User: How can a binder grip a surface of β-strands where greasy methionine and leucine side chains lie among charged lysines and aspartate? My target is the probable small nuclear ribonucleoprotein Sm D2 from Ecdysozoa, and my binder is a nanobody.

Target: MSAQAKPRSEMTAEELAAKEDEEFNVGPLSILTNSVKNNHQVLINCRNNKKLLGRVKAFDRHCNMVLENVKEMWTEVPKTGKGKKKAKSVAKDRFISKMFLRGDSVILVVKNPLAQAE

Starting nanobody: EVQLVESGGGLVQPGGSLTLSCAASGFTFSNYFMAWYRQAPGKKRELVAYIMPTGSGEYMDSVKGRFTISRDNAKNSVYLQMNSLRAEDTAVYYCAKSKYPLFGLNPLDFGYWGQGTLVTVSS

Folding the sequences together gives this model.
């Protein structure tokens, strides 16, 4: 409870370290901390209707992330218009070796069920 | 009604191969992630591999390089090619369907599976 109303400019180095530890290891960001620590994949829903399956290399309190070995997934509706009125959407993916993701694009983060702790 | 029917299990020698098949019906197959789970005697059911609608697969570490998951969206079928089988691969294998399609909230939440097919690898 030591980190409540006290402004950061008034905290000692020890108080700031304890607050940061709680925020990242216990708070809502802990799913990302676990991904970094255990080197396991997460599935990320993004606002642009894309999903990312990848490993979190680094992140900050705003959920800005550096991701590695990313499988990006989305759907497209073909534009050719071949005979049928409604075209069936097609699933697409691609590999991205490393990327930066702005935190405001993140909607949901889910642990990959195949993840093995290392 | 969602139905998943596994086949292809049997008895094989160590180092041998089997191909498991799963016939799916009751949903738009091409929109969903599909998976294979297995359960060995006395162990928890574990996820072995899953496959995206695009045909891209992911595997647990112990089967990587030996097992290949594939799908045929035209035949509504999922396959598991198992090579270099070991005694530790002995289990009942289950085909599974994600609760959500790719465009849904969590396409990796597998919640429907069949009756299973037994694979026995005897030395």
């Amino acid at each position: 409870m030591s980190a409540q109303a006290k402004p950061r400019s008034e905290m000692t180095a020890e108080e700031l370290a304890a607050k940061e530890d709680e925020e990242f290891n216990v708070g809502p960001l802990s799913i990302l901390t676990n991904s970094v620590k255990n080197n396991h994949q997460v599935l990320i829903n993004c606002r642009n209707n894309k999903k990312l399956l990848g490993r979190v290399k680094a992140f900050d309190r705003h959920c800005n992330m550096v991701l590695e070995n990313v499988k990006e997934m989305w759907t497209e509706v073909p534009k050719t218009g071949k005979g049928k009125k409604k075209a069936k959407s097609v699933a697409k993916d691609r590999f991205i070796s490393k990327m930066f993701l702005r935190g405001d694009s993140v909607i949901l983060v889910v642990k990959n069920p195949l993840a093995q702790a290392e | 009604e969602v139905q998943l029917v596994e086949s292809g299990g049997g008895l094989v020698q160590p180092g041998g191969s089997l191909t498991l098949s799963c016939a799916a019906s009751g949903f738009t197959f091409s929109n969903y992630f599909m998976a294979w789970y297995r359960q060995a005697p006395g162990k928890k059911r574990e996820l072995v591999a899953y496959i995206m609608p695009t045909g891209s697969g992911e595997y647990m570490d112990s089967v990587k390089g030996r097992f290949t998951i594939s799908r045929d969206n035209a035949k509504n079928s999922v396959y598991l090619q198992m090579n270099s089988l070991r005694a530790e691969d002995t289990a009942v294998y289950y085909c599974a369907k994600s609760k959500y399609p790719l465009f849904g909230l969590n396409p990796l939440d597998f919640g429907y599976w069949g009756q299973g097919t037994l694979v026995t690898v005897s030395s």

Model: It has to cover nonpolar patches while leaving polar groups with water or a partner. All structures and binding effects here are computed estimates that no experiment has tested. Numbering is sequential along each chain, without an antibody scheme. Replacements are always in the binder, and the residues they touch are the target's.

User: What happens with M52P, L102W and G104Y?

Model: In CDR2, Met52 rests against target Lys71 and Met73. In CDR3, Leu102 covers Met73, Thr75 and Ala91, and both it and Gly104 make backbone hydrogen bonds to Lys51. Predicted affinity decreases. The mutant has no reliable pose, but proline may distort CDR2, and the aromatic rings may crowd CDR3.

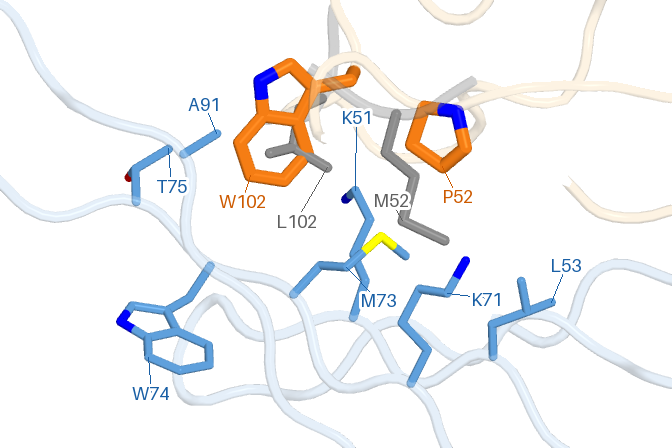
L102W and M52P near target Lys51, Lys71 and Met73, with old side chains gray, new ones orange and target residues blue. Here and below, any dashes link polar atoms that lie close in one sampled model; some don't hold up in repeat predictions, and the text doesn't count them.

User: And F33Y with M52R?

Model: Phe33 in CDR1 shares target Met73 with binder Met52, which also reaches Lys71. Predicted affinity decreases sharply, and the new contacts are uncertain. Arginine beside a lysine and a methionine is plausibly a poor match, though its effect is not isolated.

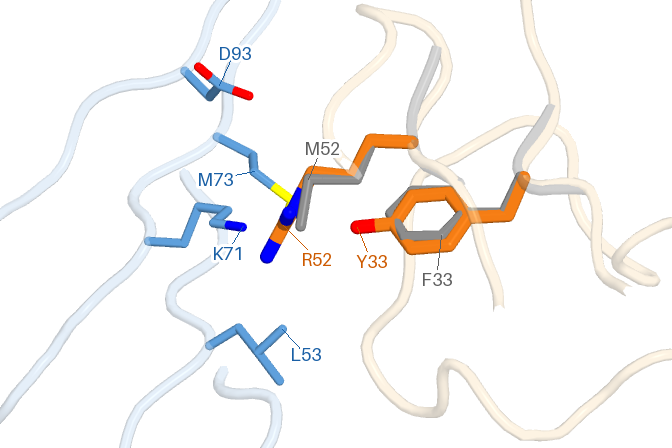
M52R and F33Y laid onto the parent's pose, near target Lys71 and Met73.

User: What about S30A, F33N and G57R?

Model: Ser30 in CDR1 hydrogen-bonds to target Lys88, Phe33 touches Met73, and Gly57 in CDR2 has no consistent partner. This mutant's predicted affinity decreases. Its placement is unclear, but losing a hydroxyl and an aromatic face could cost both contacts.

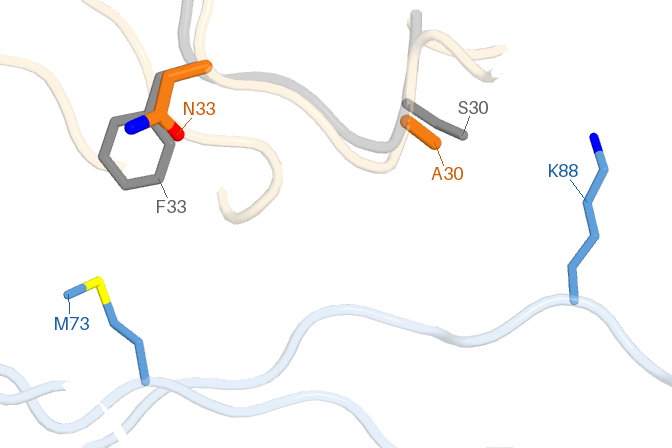
S30A and F33N with target Met73 and Lys88.

User: How do Y50Q and T54W fare?

Model: Both sit in CDR2. Tyr50 hydrogen-bonds to target Asn112 and leans on Leu114, while Thr54 lies along Ala91, Lys92 and Asp93, hydrogen-bonding to the aspartate. There is a large decrease in predicted affinity. No convincing complex emerges; tryptophan may be too big for the threonine's place, and glutamine may cover Leu114 poorly.

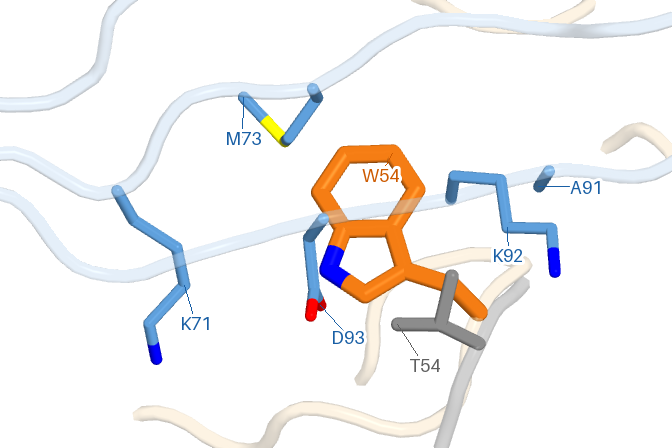
T54W superimposed on the parent's pose beside target Ala91, Lys92 and Asp93.

User: What do F33R and L102V do?

Model: Phe33 and Leu102 both meet target Met73, with the leucine extending to Thr75 and Ala91. Predicted affinity decreases steeply. Without a trustworthy pose, I can only infer that a charge and a shorter branch suit this largely nonpolar patch less well.

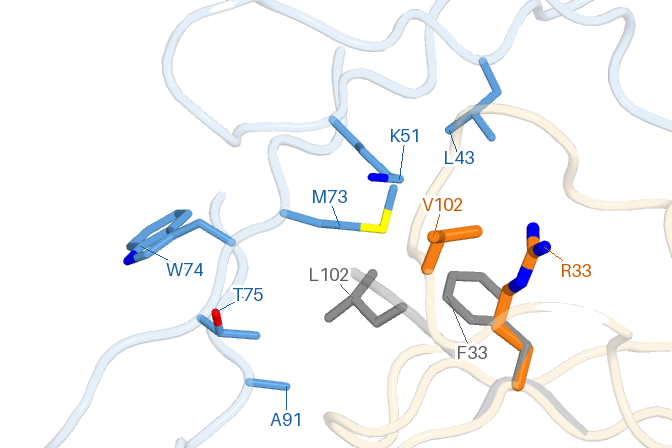
L102V and F33R laid onto the parent's pose, near target Met73, Thr75 and Ala91.

User: And T54V, Y59R and G104K?

Model: Thr54 bonds to target Asp93, Tyr59 in CDR2 grazes Leu114, and Gly104 has its backbone bond to Lys51. Predicted affinity decreases greatly, with the geometry unresolved. Valine lacks threonine's hydroxyl, and the added positive charges may be unwelcome on this lysine-rich surface.

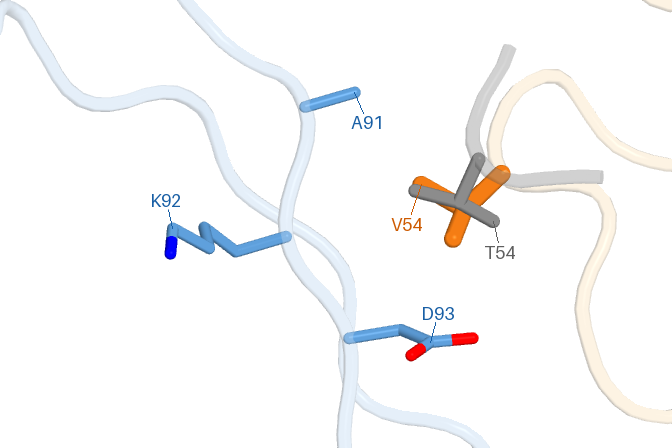
T54V beside target Ala91, Lys92 and Asp93.

User: What about N31D with L105G?

Model: Asn31 in CDR1 has no regular contact. Leu105 in CDR3 makes a backbone hydrogen bond to target Asn45 and touches target Leu108. Predicted affinity increases, and this mutant becomes the parent sequence. Asp31 forms a salt bridge with Lys88 and Gly105 makes a backbone bond to Lys51, although binder Asn106 leaves Val110. The charge pair, a more flexible loop or both could account for the gain.

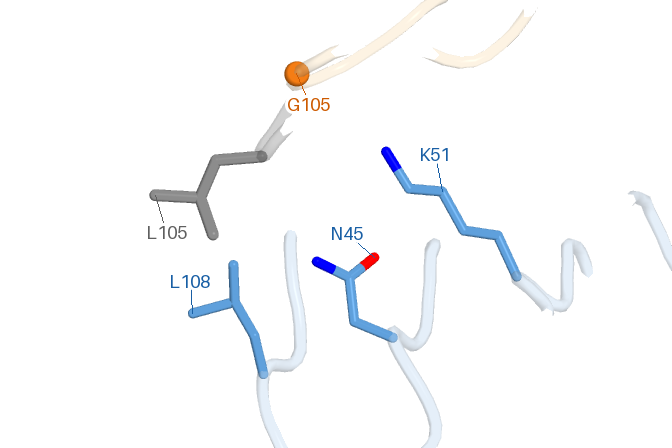
L105G with target Asn45, Lys51 and Leu108.

User: How about M52Y and F103W?

Model: Met52 touches target Lys71 and Met73. In this parent sequence, CDR3's Phe103 covers Met73, Trp74, Thr75 and Ala91, with a backbone bond to Lys51. The pair brings a large decrease in predicted affinity. The binder cannot be placed with confidence; perhaps the bulkier rings overfill the space around Met73.

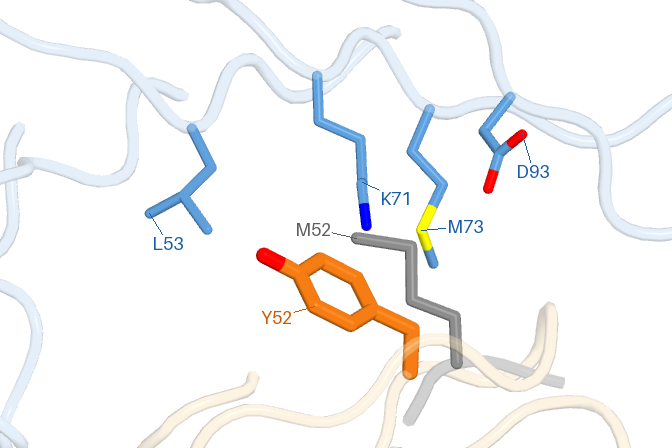
M52Y among target Leu53, Lys71, Met73 and Asp93.

User: And M52F, G57Y and L102V?

Model: Met52 lies against target Lys71 and Met73, Gly57 brushes Lys71, and Leu102 now touches only Thr75. Predicted affinity decreases markedly, leaving no dependable pose. Rigid rings may fit beside Lys71 less easily than flexible methionine and tiny glycine, though the valine could also contribute.

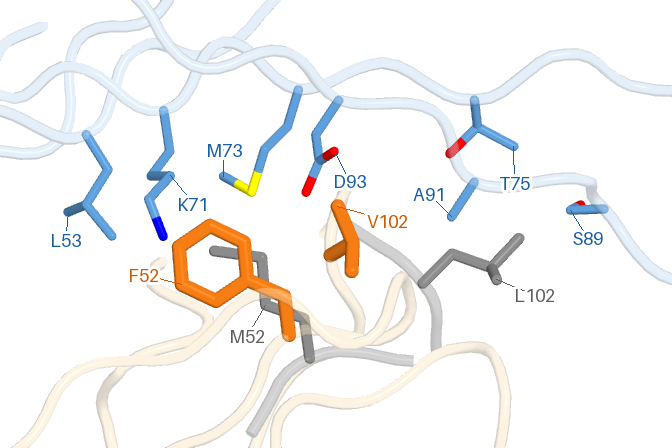
M52F and L102V near target Lys71, Met73 and Thr75.

User: What follows from P101S, F103L and G105L?

Model: Pro101 in CDR3 has no stable partner, Phe103 covers the target patch around Met73, and both Phe103 and Gly105 make backbone bonds to Lys51. The result is an increase in predicted affinity, so all three replacements enter the parent sequence. Ser101 remains free, Leu103 touches Thr75, Leu105 restores the backbone bond to Asn45, and binder Asn106 regains Val110. The loop may be settling differently, since position 103 itself loses contacts.

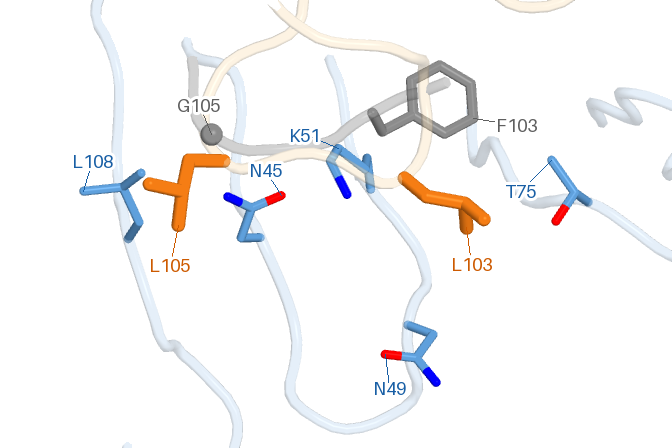
F103L and G105L near target Asn45, Lys51 and Thr75, with the earlier binder laid onto the mutant's pose.

User: What about S56L, L105F and L108V?

Model: Ser56 in CDR2 hydrogen-bonds to target Lys71 and Asp93, and Leu105 has its backbone bond to Asn45. The binder's Leu108, in CDR3, rests on Leu43 and Pro113. Here predicted affinity decreases. Leu56 touches Lys71 without hydrogen bonds, Phe105 meets target Leu108 but loses the Asn45 bond, and Val108 keeps only Pro113. Binder Tyr50 gains Pro113, while Met52 loses Lys71. The new packing apparently fails to repay those losses.

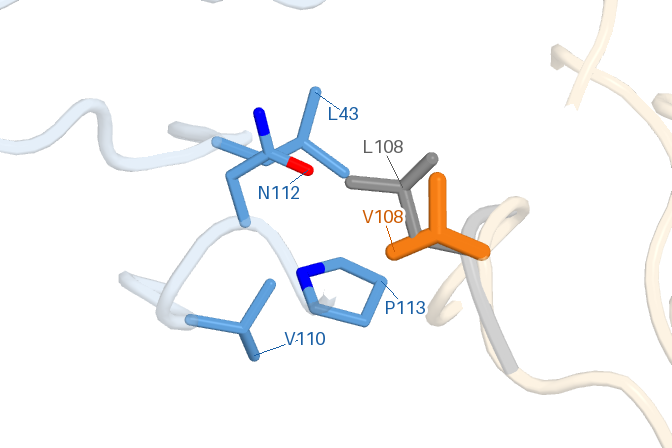
Binder L108V near target Leu43, Val110 and Pro113.

User: And L103F, N106F and P107G?

Model: In CDR3, Leu103 touches target Thr75, Asn106 meets Val110, and Pro107 sits against Leu43 and Lys51. Predicted affinity decreases strongly. No clear binding arrangement appears, but glycine may sacrifice proline's packing and stiffness, and the rings may add crowding.

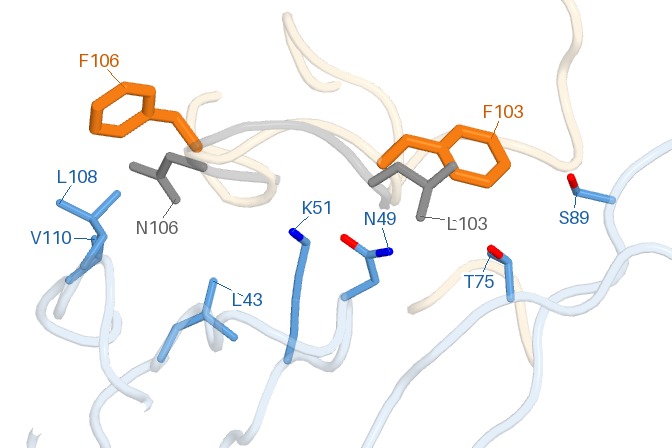
L103F and N106F near target Lys51, Thr75 and Val110.

User: How do F33V, P53N and T54F compare?

Model: Phe33 contacts target Met73, Pro53 in CDR2 contacts Ala91, and Thr54 bonds to Asp93. This mutant shows a steep decrease in predicted affinity, and its contacts cannot be assigned. A compact proline–threonine turn may fit this strand better, and valine may fall short of Met73.

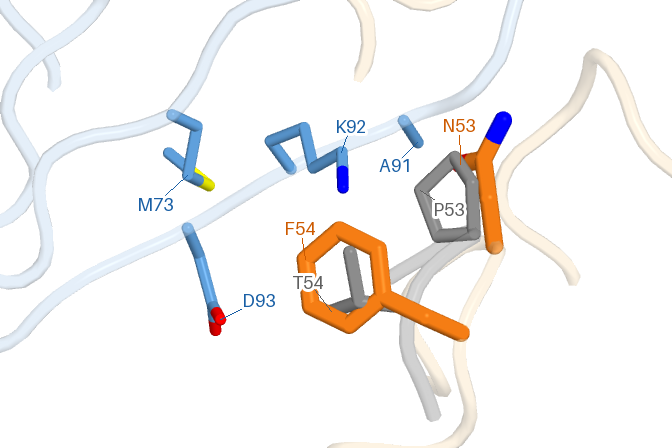
T54F and P53N beside target Ala91, Lys92 and Asp93.

User: What about S56D, L103T and L105V?

Model: Ser56 bonds to target Lys71 and Asp93, Leu103 touches Thr75, and Leu105 makes its backbone bond to Asn45. Predicted affinity is essentially unchanged, and the parent sequence stays. Thr103 and Val105 preserve those contacts. Asp56 forms a salt bridge with Lys71 but approaches the negative Asp93, so attraction and repulsion may cancel. Binder Glu58 also slips off Leu53.

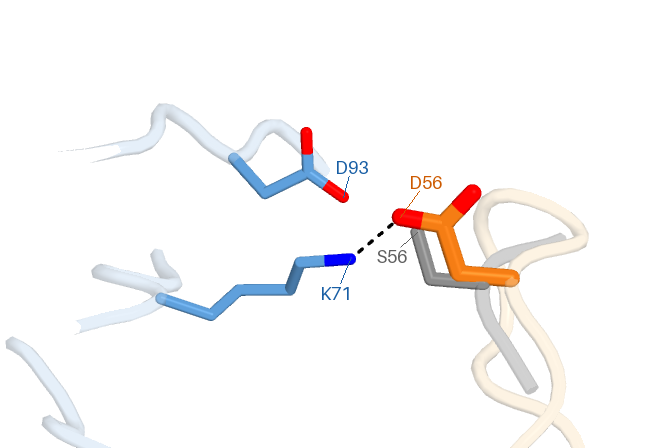
S56D with target Lys71 and Asp93.

User: And E58Q, L103S and L105G?

Model: Glu58 in CDR2 touches target Leu53 and forms a salt bridge with Lys71. Leu103 meets Thr75, and Leu105 bonds to Asn45. Predicted affinity increases, making this the parent sequence. Gln58 and Ser103 only skim the target, while Gly105 keeps the backbone bond. Binder Asp31 gains a hydrogen bond to Ser89 and framework Asp61 meets Gln116, but Ser56 loses its Asp93 bond and its packing against Lys71. These contacts do not clearly explain the gain.

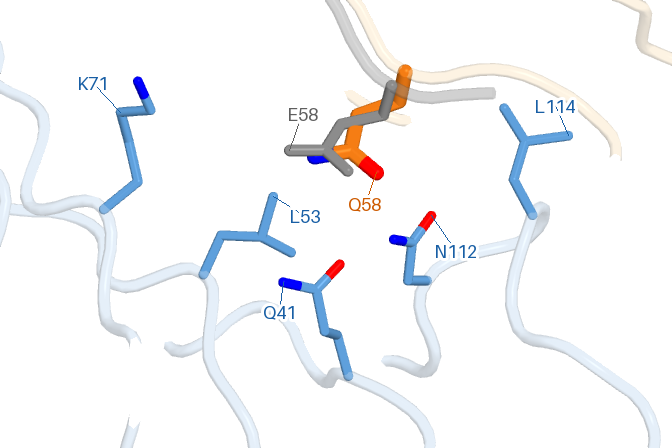
E58Q near target Gln41, Leu53, Lys71 and Leu114.

User: What happens with T54W, L102F and N106L?

Model: Thr54 bonds to target Asp93, and Asn106 touches Val110. Leu102 here covers Met73, Trp74, Thr75 and Ala91, with a backbone bond to Lys51. Predicted affinity decreases sharply. The pose is uncertain, but larger rings may not fit at these closely packed positions.

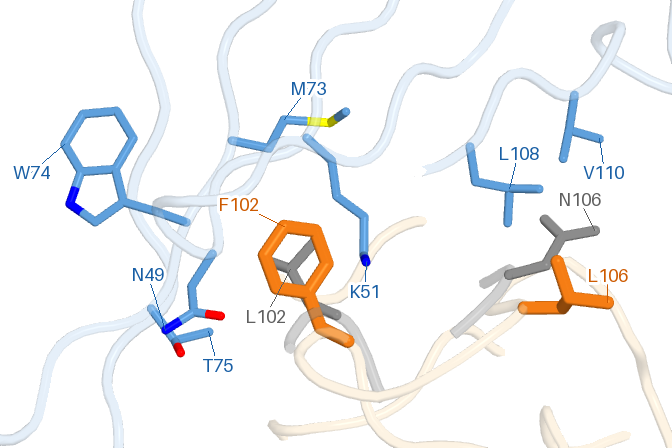
L102F and N106L near target Met73, Trp74, Thr75 and Val110.

User: Which sequence comes out best overall?

Model: The mutant carrying N31D, E58Q, P101S, F103S and L105G relative to the start. Its predicted affinity is far higher, and its modeled interface is moderately confident.

Final nanobody: EVQLVESGGGLVQPGGSLTLSCAASGFTFSDYFMAWYRQAPGKKRELVAYIMPTGSGQYMDSVKGRFTISRDNAKNSVYLQMNSLRAEDTAVYYCAKSKYSLSGGNPLDFGYWGQGTLVTVSS

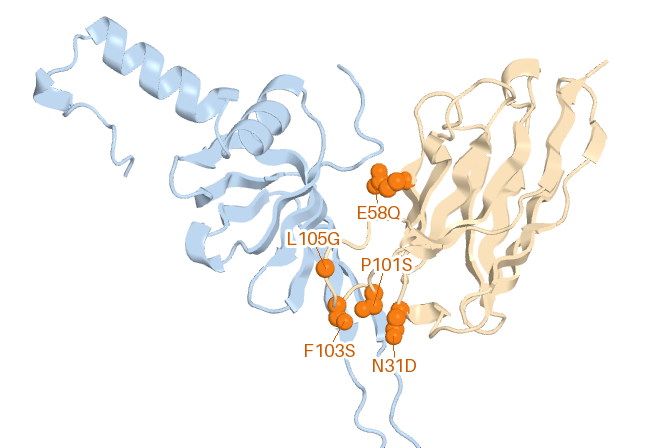
The whole final complex, with the target pale blue, the binder pale orange and side chains that differ from the start as orange spheres.

User: So what does this target want from a binder?

Model: The predictions favor nonpolar cover for target Met73, supplied by binder Phe33, Met52 and Leu102. Beside it, compact Pro53 and Thr54 meet Ala91, with threonine hydrogen-bonding to Asp93. Binder Leu47, Tyr50, Pro107 and Leu108 cover another hydrophobic region formed by target Leu43, Pro113 and Leu114, and Asn106 rests on Val110.

They also favor CDR3 backbone hydrogen bonds to target Lys51 and Asn45, which glycines at 104 and 105 can supply. Binder positions 103 and 105 tolerate several side chains, and neither needs bulk. Small polar residues suit the rim, with binder Asp31 near Lys88 and Ser89, and Ser56 near Lys71.

The predictions disfavor aromatic bulk at binder positions 52, 54 and 102, replacing Phe33, and adding arginine or lysine at the positions tried. Every mutant combines replacements, so these preferences are inferred from groups of changes rather than established for single residues.